The target is an XRE family transcriptional regulator from Burkholderiales.

Target sequence: MTANTTLRNRFGARVRELRKAQTGLSQEAFADKCGFVRSYMGKIETGKANPSLDSIQTIADALGVPVKTLFEEDGAEGAPSVQD

Starting antibody Fv, numbered sequentially along each chain: VH: QVQLQQSDAELVKPGASVKISCKASGYDFTGYNMHWAKQKPEQGLEWIGYINTYNGEVKYNEKFKGKATLTADKSSSTAYMQLNSLTSEDSAVYFCKRGLAEHWGQGTTLTVSS VL: DIQMTQSPASLSVSVGETVTITCRASENVKEGVAWYQQKQGKSPQLLVYAADSLEDGVPSRFSGSGSGTQYSLKINSLQSEDFGSYYCQHGGADPYTFGGGTRLEIK

In silico complex, binder last:
Amino acid sequence: MTANTTLRNRFGARVRELRKAQTGLSQEAFADKCGFVRSYMGKIETGKANPSLDSIQTIADALGVPVKTLFEEDGAEGAPSVQD
Amino acid sequence: QVQLQQSDAELVKPGASVKISCKASGYDFTGYNMHWAKQKPEQGLEWIGYINTYNGEVKYNEKFKGKATLTADKSSSTAYMQLNSLTSEDSAVYFCKRGLAEHWGQGTTLTVSS
Amino acid sequence: DIQMTQSPASLSVSVGETVTITCRASENVKEGVAWYQQKQGKSPQLLVYAADSLEDGVPSRFSGSGSGTQYSLKINSLQSEDFGSYYCQHGGADPYTFGGGTRLEIK
């Protein structure tokens, strides 16, 4: 069995995890914080949207993290950094 | 396998300072704010503040401004809380916590006694 | 500062009963409420986040609800291992205050 993981799927899962850890907000409340239509946030988190660079920056700002954090996986200590 | 390992219990005299450490492992330390909380027996939990472990920005509960100082060392994946001018009211268990939801340290008991 | 008023402060109940613990926020916290269980001598453990999302591994007898300023944690069919203290915490705006706690004692 081969799993296909797209950047959108990984990004969406990462946004969901960081929303929980950084804000504790529901998906709907976080969408409001970002100024997004609520269904759009749902599509982002499930990998069904292709967010723009501006949308990605908006999400990072709302989470209080640098953009690179949105592209790192939880539990990745010792993994290559996208940093810098 | 996220783990937050706090420093050992402290017994100190009034007026002293103490620095409690919280060493993180199992995740990218700079990707999550580190929060601190105080728990006195029978008084519940109080939120002290957080530090943004990437850029060093700190937010404090107004009650703890001047009492607590939060810092972080990226190279050792360790957050610190220094408590100043200790009195018996500072005797408590102190927790570090990754973000607003899950992953708490084991707690550090501080006893301030003359 | 947003205050979280948690009630009741303590409760003695029998195994099998249903318990509801409430937290009222002084301002709208936009469902950014977490609930924790703390056993004596242990660190708090997350039960519910975002008002109604159950943490993985938490029994389904726990549920959270609420919106705006009113939030609740419900425990159906209480079990003996549910003894301990319960706290809410909001993530609406700093300071991210906790509720005063509820000590749940099993008769």

Every structure, and every gain, loss or tie in binding, is computed rather than measured.

True or false: with heavy-chain G31P and N33S, the antibody is predicted to bind less well than the incumbent, here the starting design. True, far less well. In CDR-H1, G31 grazes target L18, Q22, V65 and T69, while N33 makes a backbone hydrogen bond to target Q22. Proline may strain the loop, but the mutant has no reliable pose to show this.

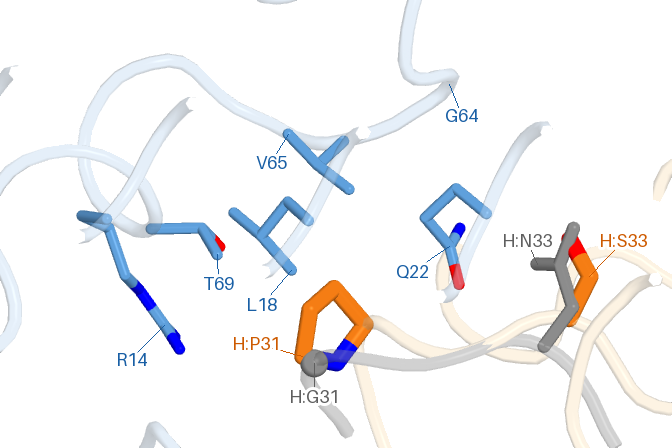
Heavy-chain G31P and N33S near target L18, Q22 and T69, with old side chains gray, new ones orange and target residues blue. Only one of the repeated predictions is pictured each time, with dashes for its possible hydrogen bonds; only those that persist from model to model count as bonds in the text.

Were the antibody to carry light-chain K30I and G32K, how would it fare against the incumbent? Likely far worse. These CDR-L1 positions originally brush the target around L25. Lysine may crowd the space glycine leaves, though the model cannot place this mutant confidently.

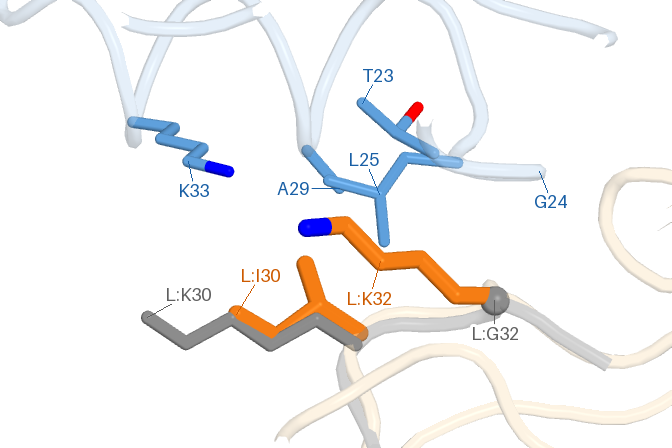
Light-chain K30I and G32K, overlaid on the earlier pose, near target G24, L25 and A29.

What is the net effect of heavy-chain Y32S and G99Y? A large predicted loss, with no dependable pose. Heavy-chain Y32 hydrogen-bonds to target R14 and D74 and rests against L18 and A21, a span serine cannot cover. Tyrosine also adds bulk where G99 of CDR-H3 skims target A21.

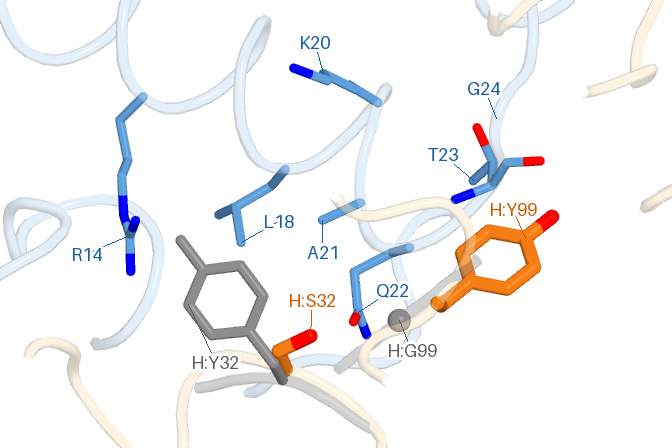
Heavy-chain Y32S and G99Y, overlaid on the earlier pose, near target R14, L18 and A21.

True or false: heavy-chain E102R with light-chain V29I weakens predicted binding. True, severely. Heavy-chain E102 lies near the similarly charged target E17, so arginine looks attractive, and light-chain V29 makes no lasting contact. The old contacts do not explain the loss, and the new pose is uncertain.

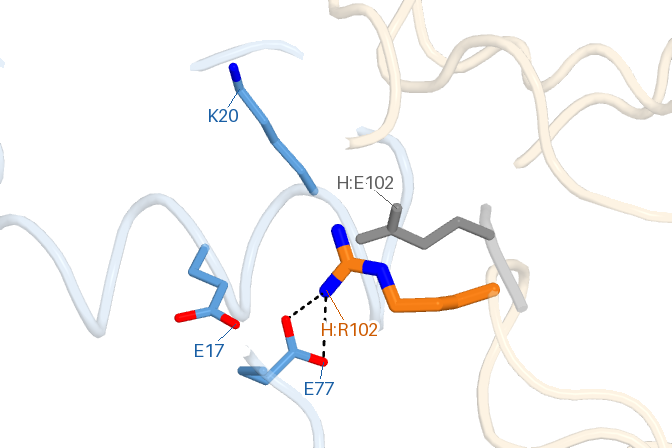
Heavy-chain E102R near target E17, K20 and E77.

How would a mutant with heavy-chain Y32S, N33H and A101D plus light-chain G91A fare? Likely far worse, with its placement unresolved. The heavy-chain Y32 ring is removed again, N33 changes beside target Q22, and A101 gains a charge against target K20. Light-chain G91 only grazes target T23 and L25. No single swap can be blamed.

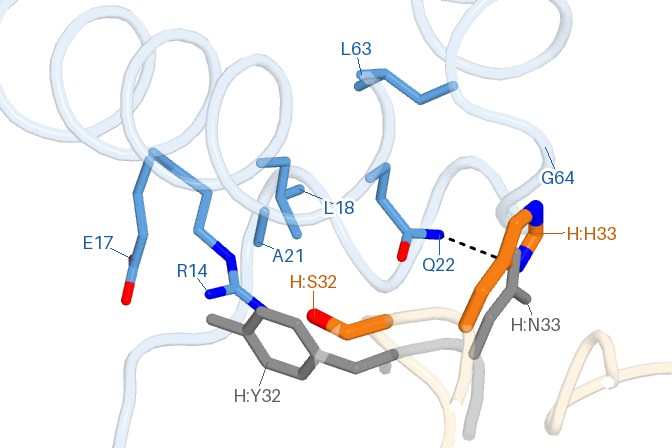
Heavy-chain Y32S and N33H near target R14, L18, A21 and Q22.

What do heavy-chain R98I and light-chain Y49F do to binding overall? They bring a steep predicted loss and no trustworthy pose. Isoleucine cannot reproduce the salt bridge from heavy-chain R98 to target D74. Phenylalanine keeps the framework ring that lies against target K20, so the missing charge is the likelier cause.

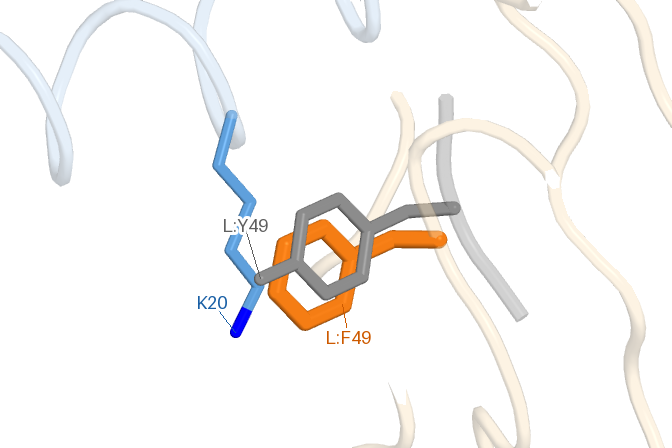
Light-chain Y49F beside target K20.

True or false: with heavy-chain R98Y and light-chain G91R, the antibody is expected to fall behind the incumbent. True, far behind, and its pose is unsettled. The arginine that pairs with target D74 is again gone, while a long, charged side chain enters CDR-L3 near target T23 and L25. Either could contribute.

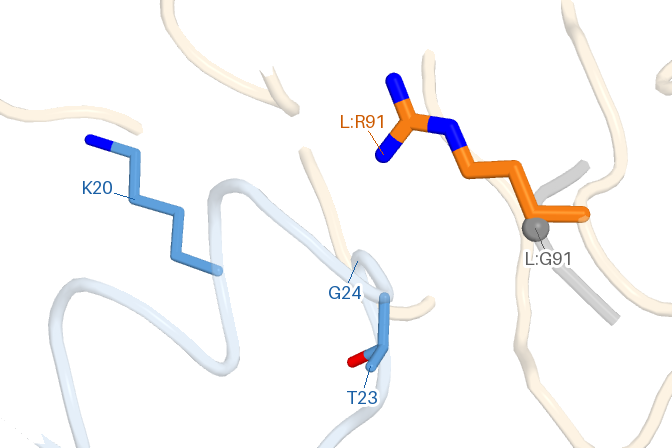
Light-chain G91R, overlaid on the earlier pose, near target K20, T23 and G24.

Were the antibody to carry heavy-chain L100M and light-chain K30P, V33D and Y49P, how would it compare? Likely much worse. Heavy-chain L100 bonds backbone to backbone with target A21 and leans on T23. Prolines and a new charge could distort the light chain facing target K20, G24 and L25, but no reliable pose confirms this.

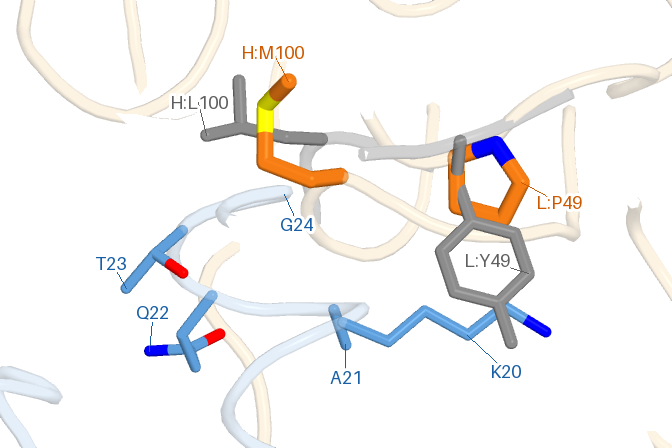
Heavy-chain L100M and light-chain Y49P, overlaid on the earlier pose, near target K20, A21 and T23.

What is the net effect of heavy-chain D28T and Y54F? A predicted gain. Heavy-chain D28 sits near the like charge of target E72, whereas neutral threonine lightly touches E72 and D74, plausibly easing repulsion. Phenylalanine preserves the CDR-H2 contact with target P66. Heavy-chain E102 also loses its unfavorable closeness to target E17. Both swaps enter the incumbent.

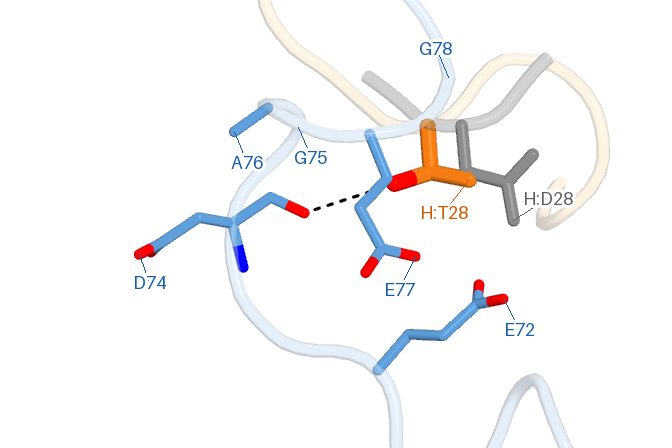
Heavy-chain D28T near target E72 and D74.

True or false: heavy-chain T28Q with light-chain E55W lowers predicted affinity. True, sharply, leaving no credible pose. Glutamine lengthens the side chain beside target E72 and D74. Perhaps more importantly, tryptophan cannot replace the salt bridge between light-chain E55 and target K20.

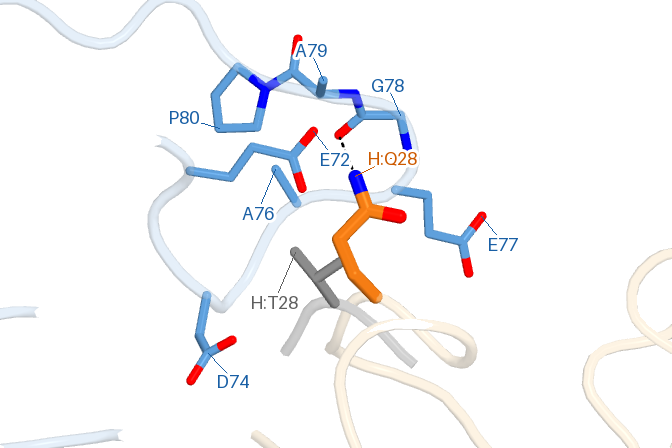
Heavy-chain T28Q near target E72, D74 and E77.

How would the antibody fare with heavy-chain V58T and A101D? Likely better than the incumbent. Neither residue at heavy-chain 58 holds a contact, but D101 extends alanine's packing on target K20 to include A21. An acid may suit the neighboring lysine, although no salt bridge appears. Light-chain A50 gains a backbone hydrogen bond with target G24 and contact with L25. Both swaps are kept, showing that A101D can work in different company.

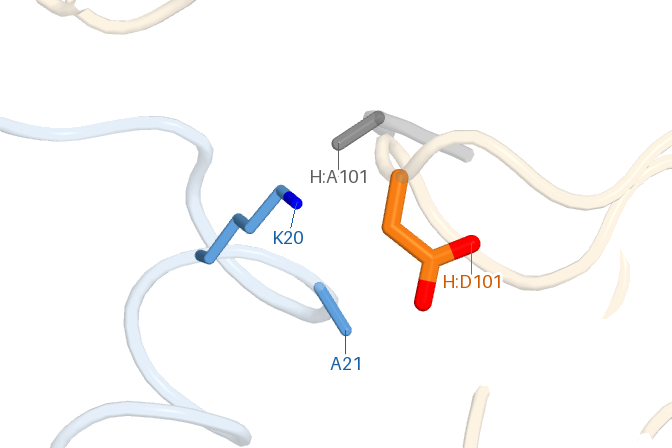
Heavy-chain A101D beside target K20 and A21.

What is the overall effect of heavy-chain G31L and light-chain Y49E? A large predicted loss. Leucine adds a purely hydrophobic branch where glycine skims target L18, Q22, V65 and T69. Glutamate offers target K20 an opposite charge but removes the ring against it. With the pose uncertain, the cause stays open.

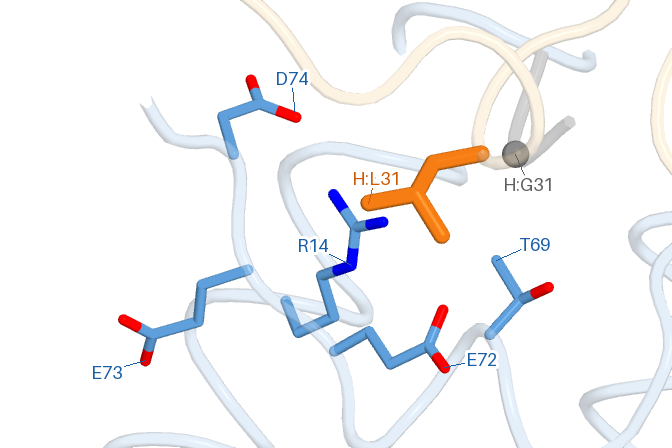
Heavy-chain G31L near target R14, T69 and E72.

True or false: heavy-chain T28S, N33D and F54I with light-chain A50S reduce predicted binding. True, greatly, and the antibody docks differently. Heavy-chain 28 trades hydrogen bonds with target D74 for a glancing touch on K20. Heavy-chain 33 leaves target Q22 for S26 and Q27, near the like charge of E28. Heavy-chain 54 moves from target P66 and K68 to K20 and G24, and light-chain 50 leaves target G24, L25 and S26 to hydrogen-bond with S39. The new contacts apparently cannot repay those lost.

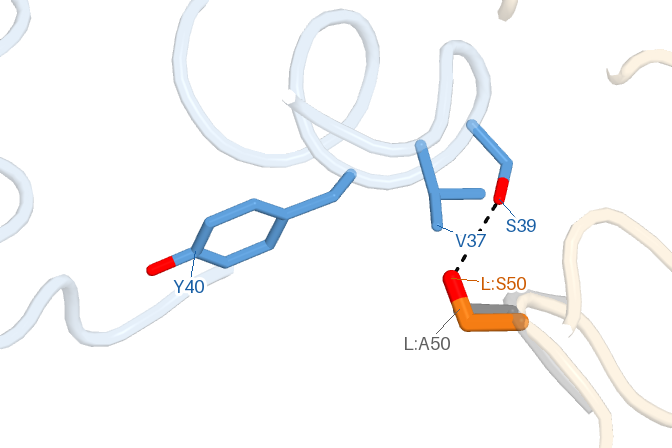
Light-chain A50S near target V37, S39 and Y40, with the old antibody overlaid on the new pose.

Were the antibody to carry heavy-chain G31Y and F54W with light-chain G91H and G92R, how would it fare? Likely better. Where glycine made only slight contact, heavy-chain Y31 lies against target R14, T69, E72, E73 and D74 and hydrogen-bonds to E72. A ring with a hydroxyl may suit this polar patch better than proline or leucine. Heavy-chain W54 still covers target P66 and K68. Light-chain H91 settles against target G24, while R92 has no stable partner.

Heavy-chain Y32 gives up target D74 and gains packing on E17, and heavy-chain R98 loses a salt bridge it had formed with E17. All four swaps carry forward and share the credit.

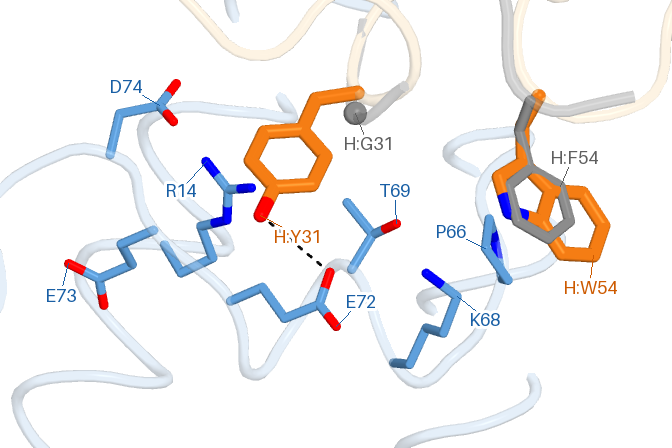
Heavy-chain G31Y and F54W near target R14, P66, K68 and E72.

What is the net effect of heavy-chain T28R and Y32V with light-chain Y49Q and A50V? A predicted loss, with a shifted pose. Heavy-chain R28 exchanges hydrogen bonds to target D74 for a salt bridge with E77. Heavy-chain V32 keeps target A21 but loses E17 and L18. Light-chain V50 adds target L25 to its S26 contact, while Q49 only brushes K20. That lysine also loses its salt bridges to heavy-chain E102 and light-chain E55, which probably helps outweigh the gains.

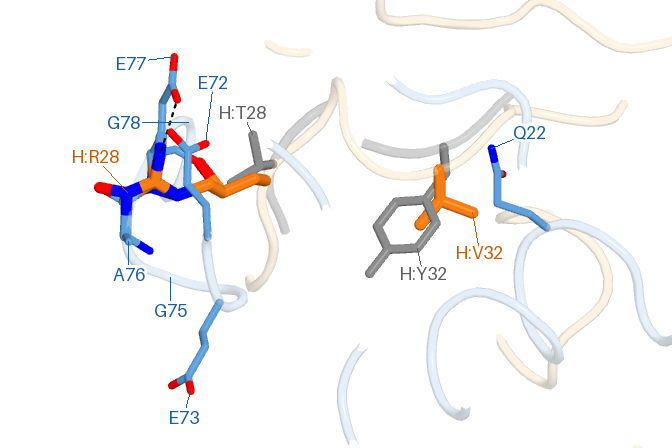
Heavy-chain Y32V and T28R near target Q22, E72 and E77.

True or false: heavy-chain N52L and G99S with light-chain G32A and Y49V weaken predicted binding. False; the mutant is expected to bind about as well. Heavy-chain L52 replaces a hydrogen bond to the target G64 backbone with packing, and W54 takes over that bond, gaining V65 but losing K68. Heavy-chain S99 fits against target Q22 and hydrogen-bonds to it, while Y32 loses E17. Light-chain A32 still grazes target L25, V49 leaves K20 to skim G24, and K30 gains a salt bridge with target D32. Gains and losses seem to cancel, so the incumbent stays.

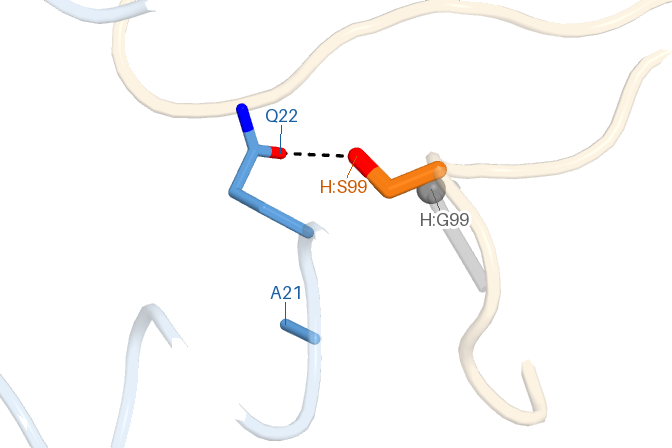
Heavy-chain G99S beside target A21 and Q22.

The best design overall carries heavy-chain D28T, G31Y, Y54W, V58T and A101D with light-chain G91H and G92R. It is predicted to bind far better than the start, through a confidently modelled interface.

Final sequence: VH: QVQLQQSDAELVKPGASVKISCKASGYTFTYYNMHWAKQKPEQGLEWIGYINTWNGETKYNEKFKGKATLTADKSSSTAYMQLNSLTSEDSAVYFCKRGLDEHWGQGTTLTVSS VL: DIQMTQSPASLSVSVGETVTITCRASENVKEGVAWYQQKQGKSPQLLVYAADSLEDGVPSRFSGSGSGTQYSLKINSLQSEDFGSYYCQHHRADPYTFGGGTRLEIK

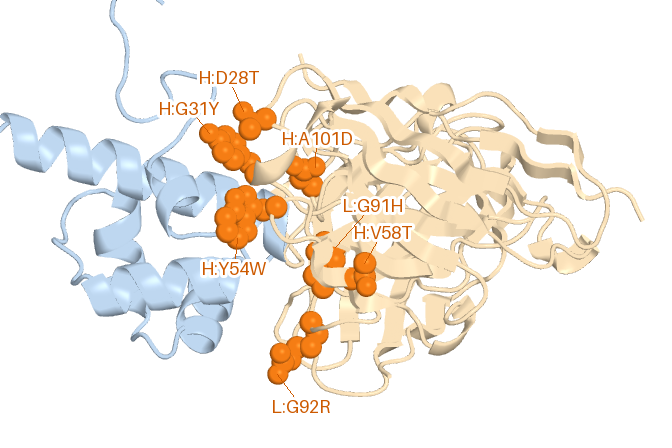
The final complex, with the target pale blue, the antibody pale orange and side chains that differ from the start as orange spheres.

The predictions favor an antibody that grips the target helix around E17 to Q22 along with the nearby loops. Heavy-chain Y32 supplies a ring against target L18 and A21 and a hydrogen bond to E17, while heavy-chain N33 and L100 make backbone hydrogen bonds to target Q22 and A21, respectively. Target K20 suits acidic partners at heavy-chain 102 and light-chain 55. The acidic target stretch from E72 to D74 suits neutral hydrogen bonders, threonine at heavy-chain 28 and tyrosine at 31, and target P66 and K68 suit an aromatic at heavy-chain 54.

The predictions argue against an acid at heavy-chain 28, shrinking heavy-chain Y32, or removing the acids around target K20. Replacing heavy-chain N33 or R98 also accompanies losses, although R98 has no prominent final contact. Heavy-chain 52 and light-chain 49 can change when other contacts compensate, and heavy-chain 99 accepts a small serine. Because the swaps always come in groups, each preference remains an inference.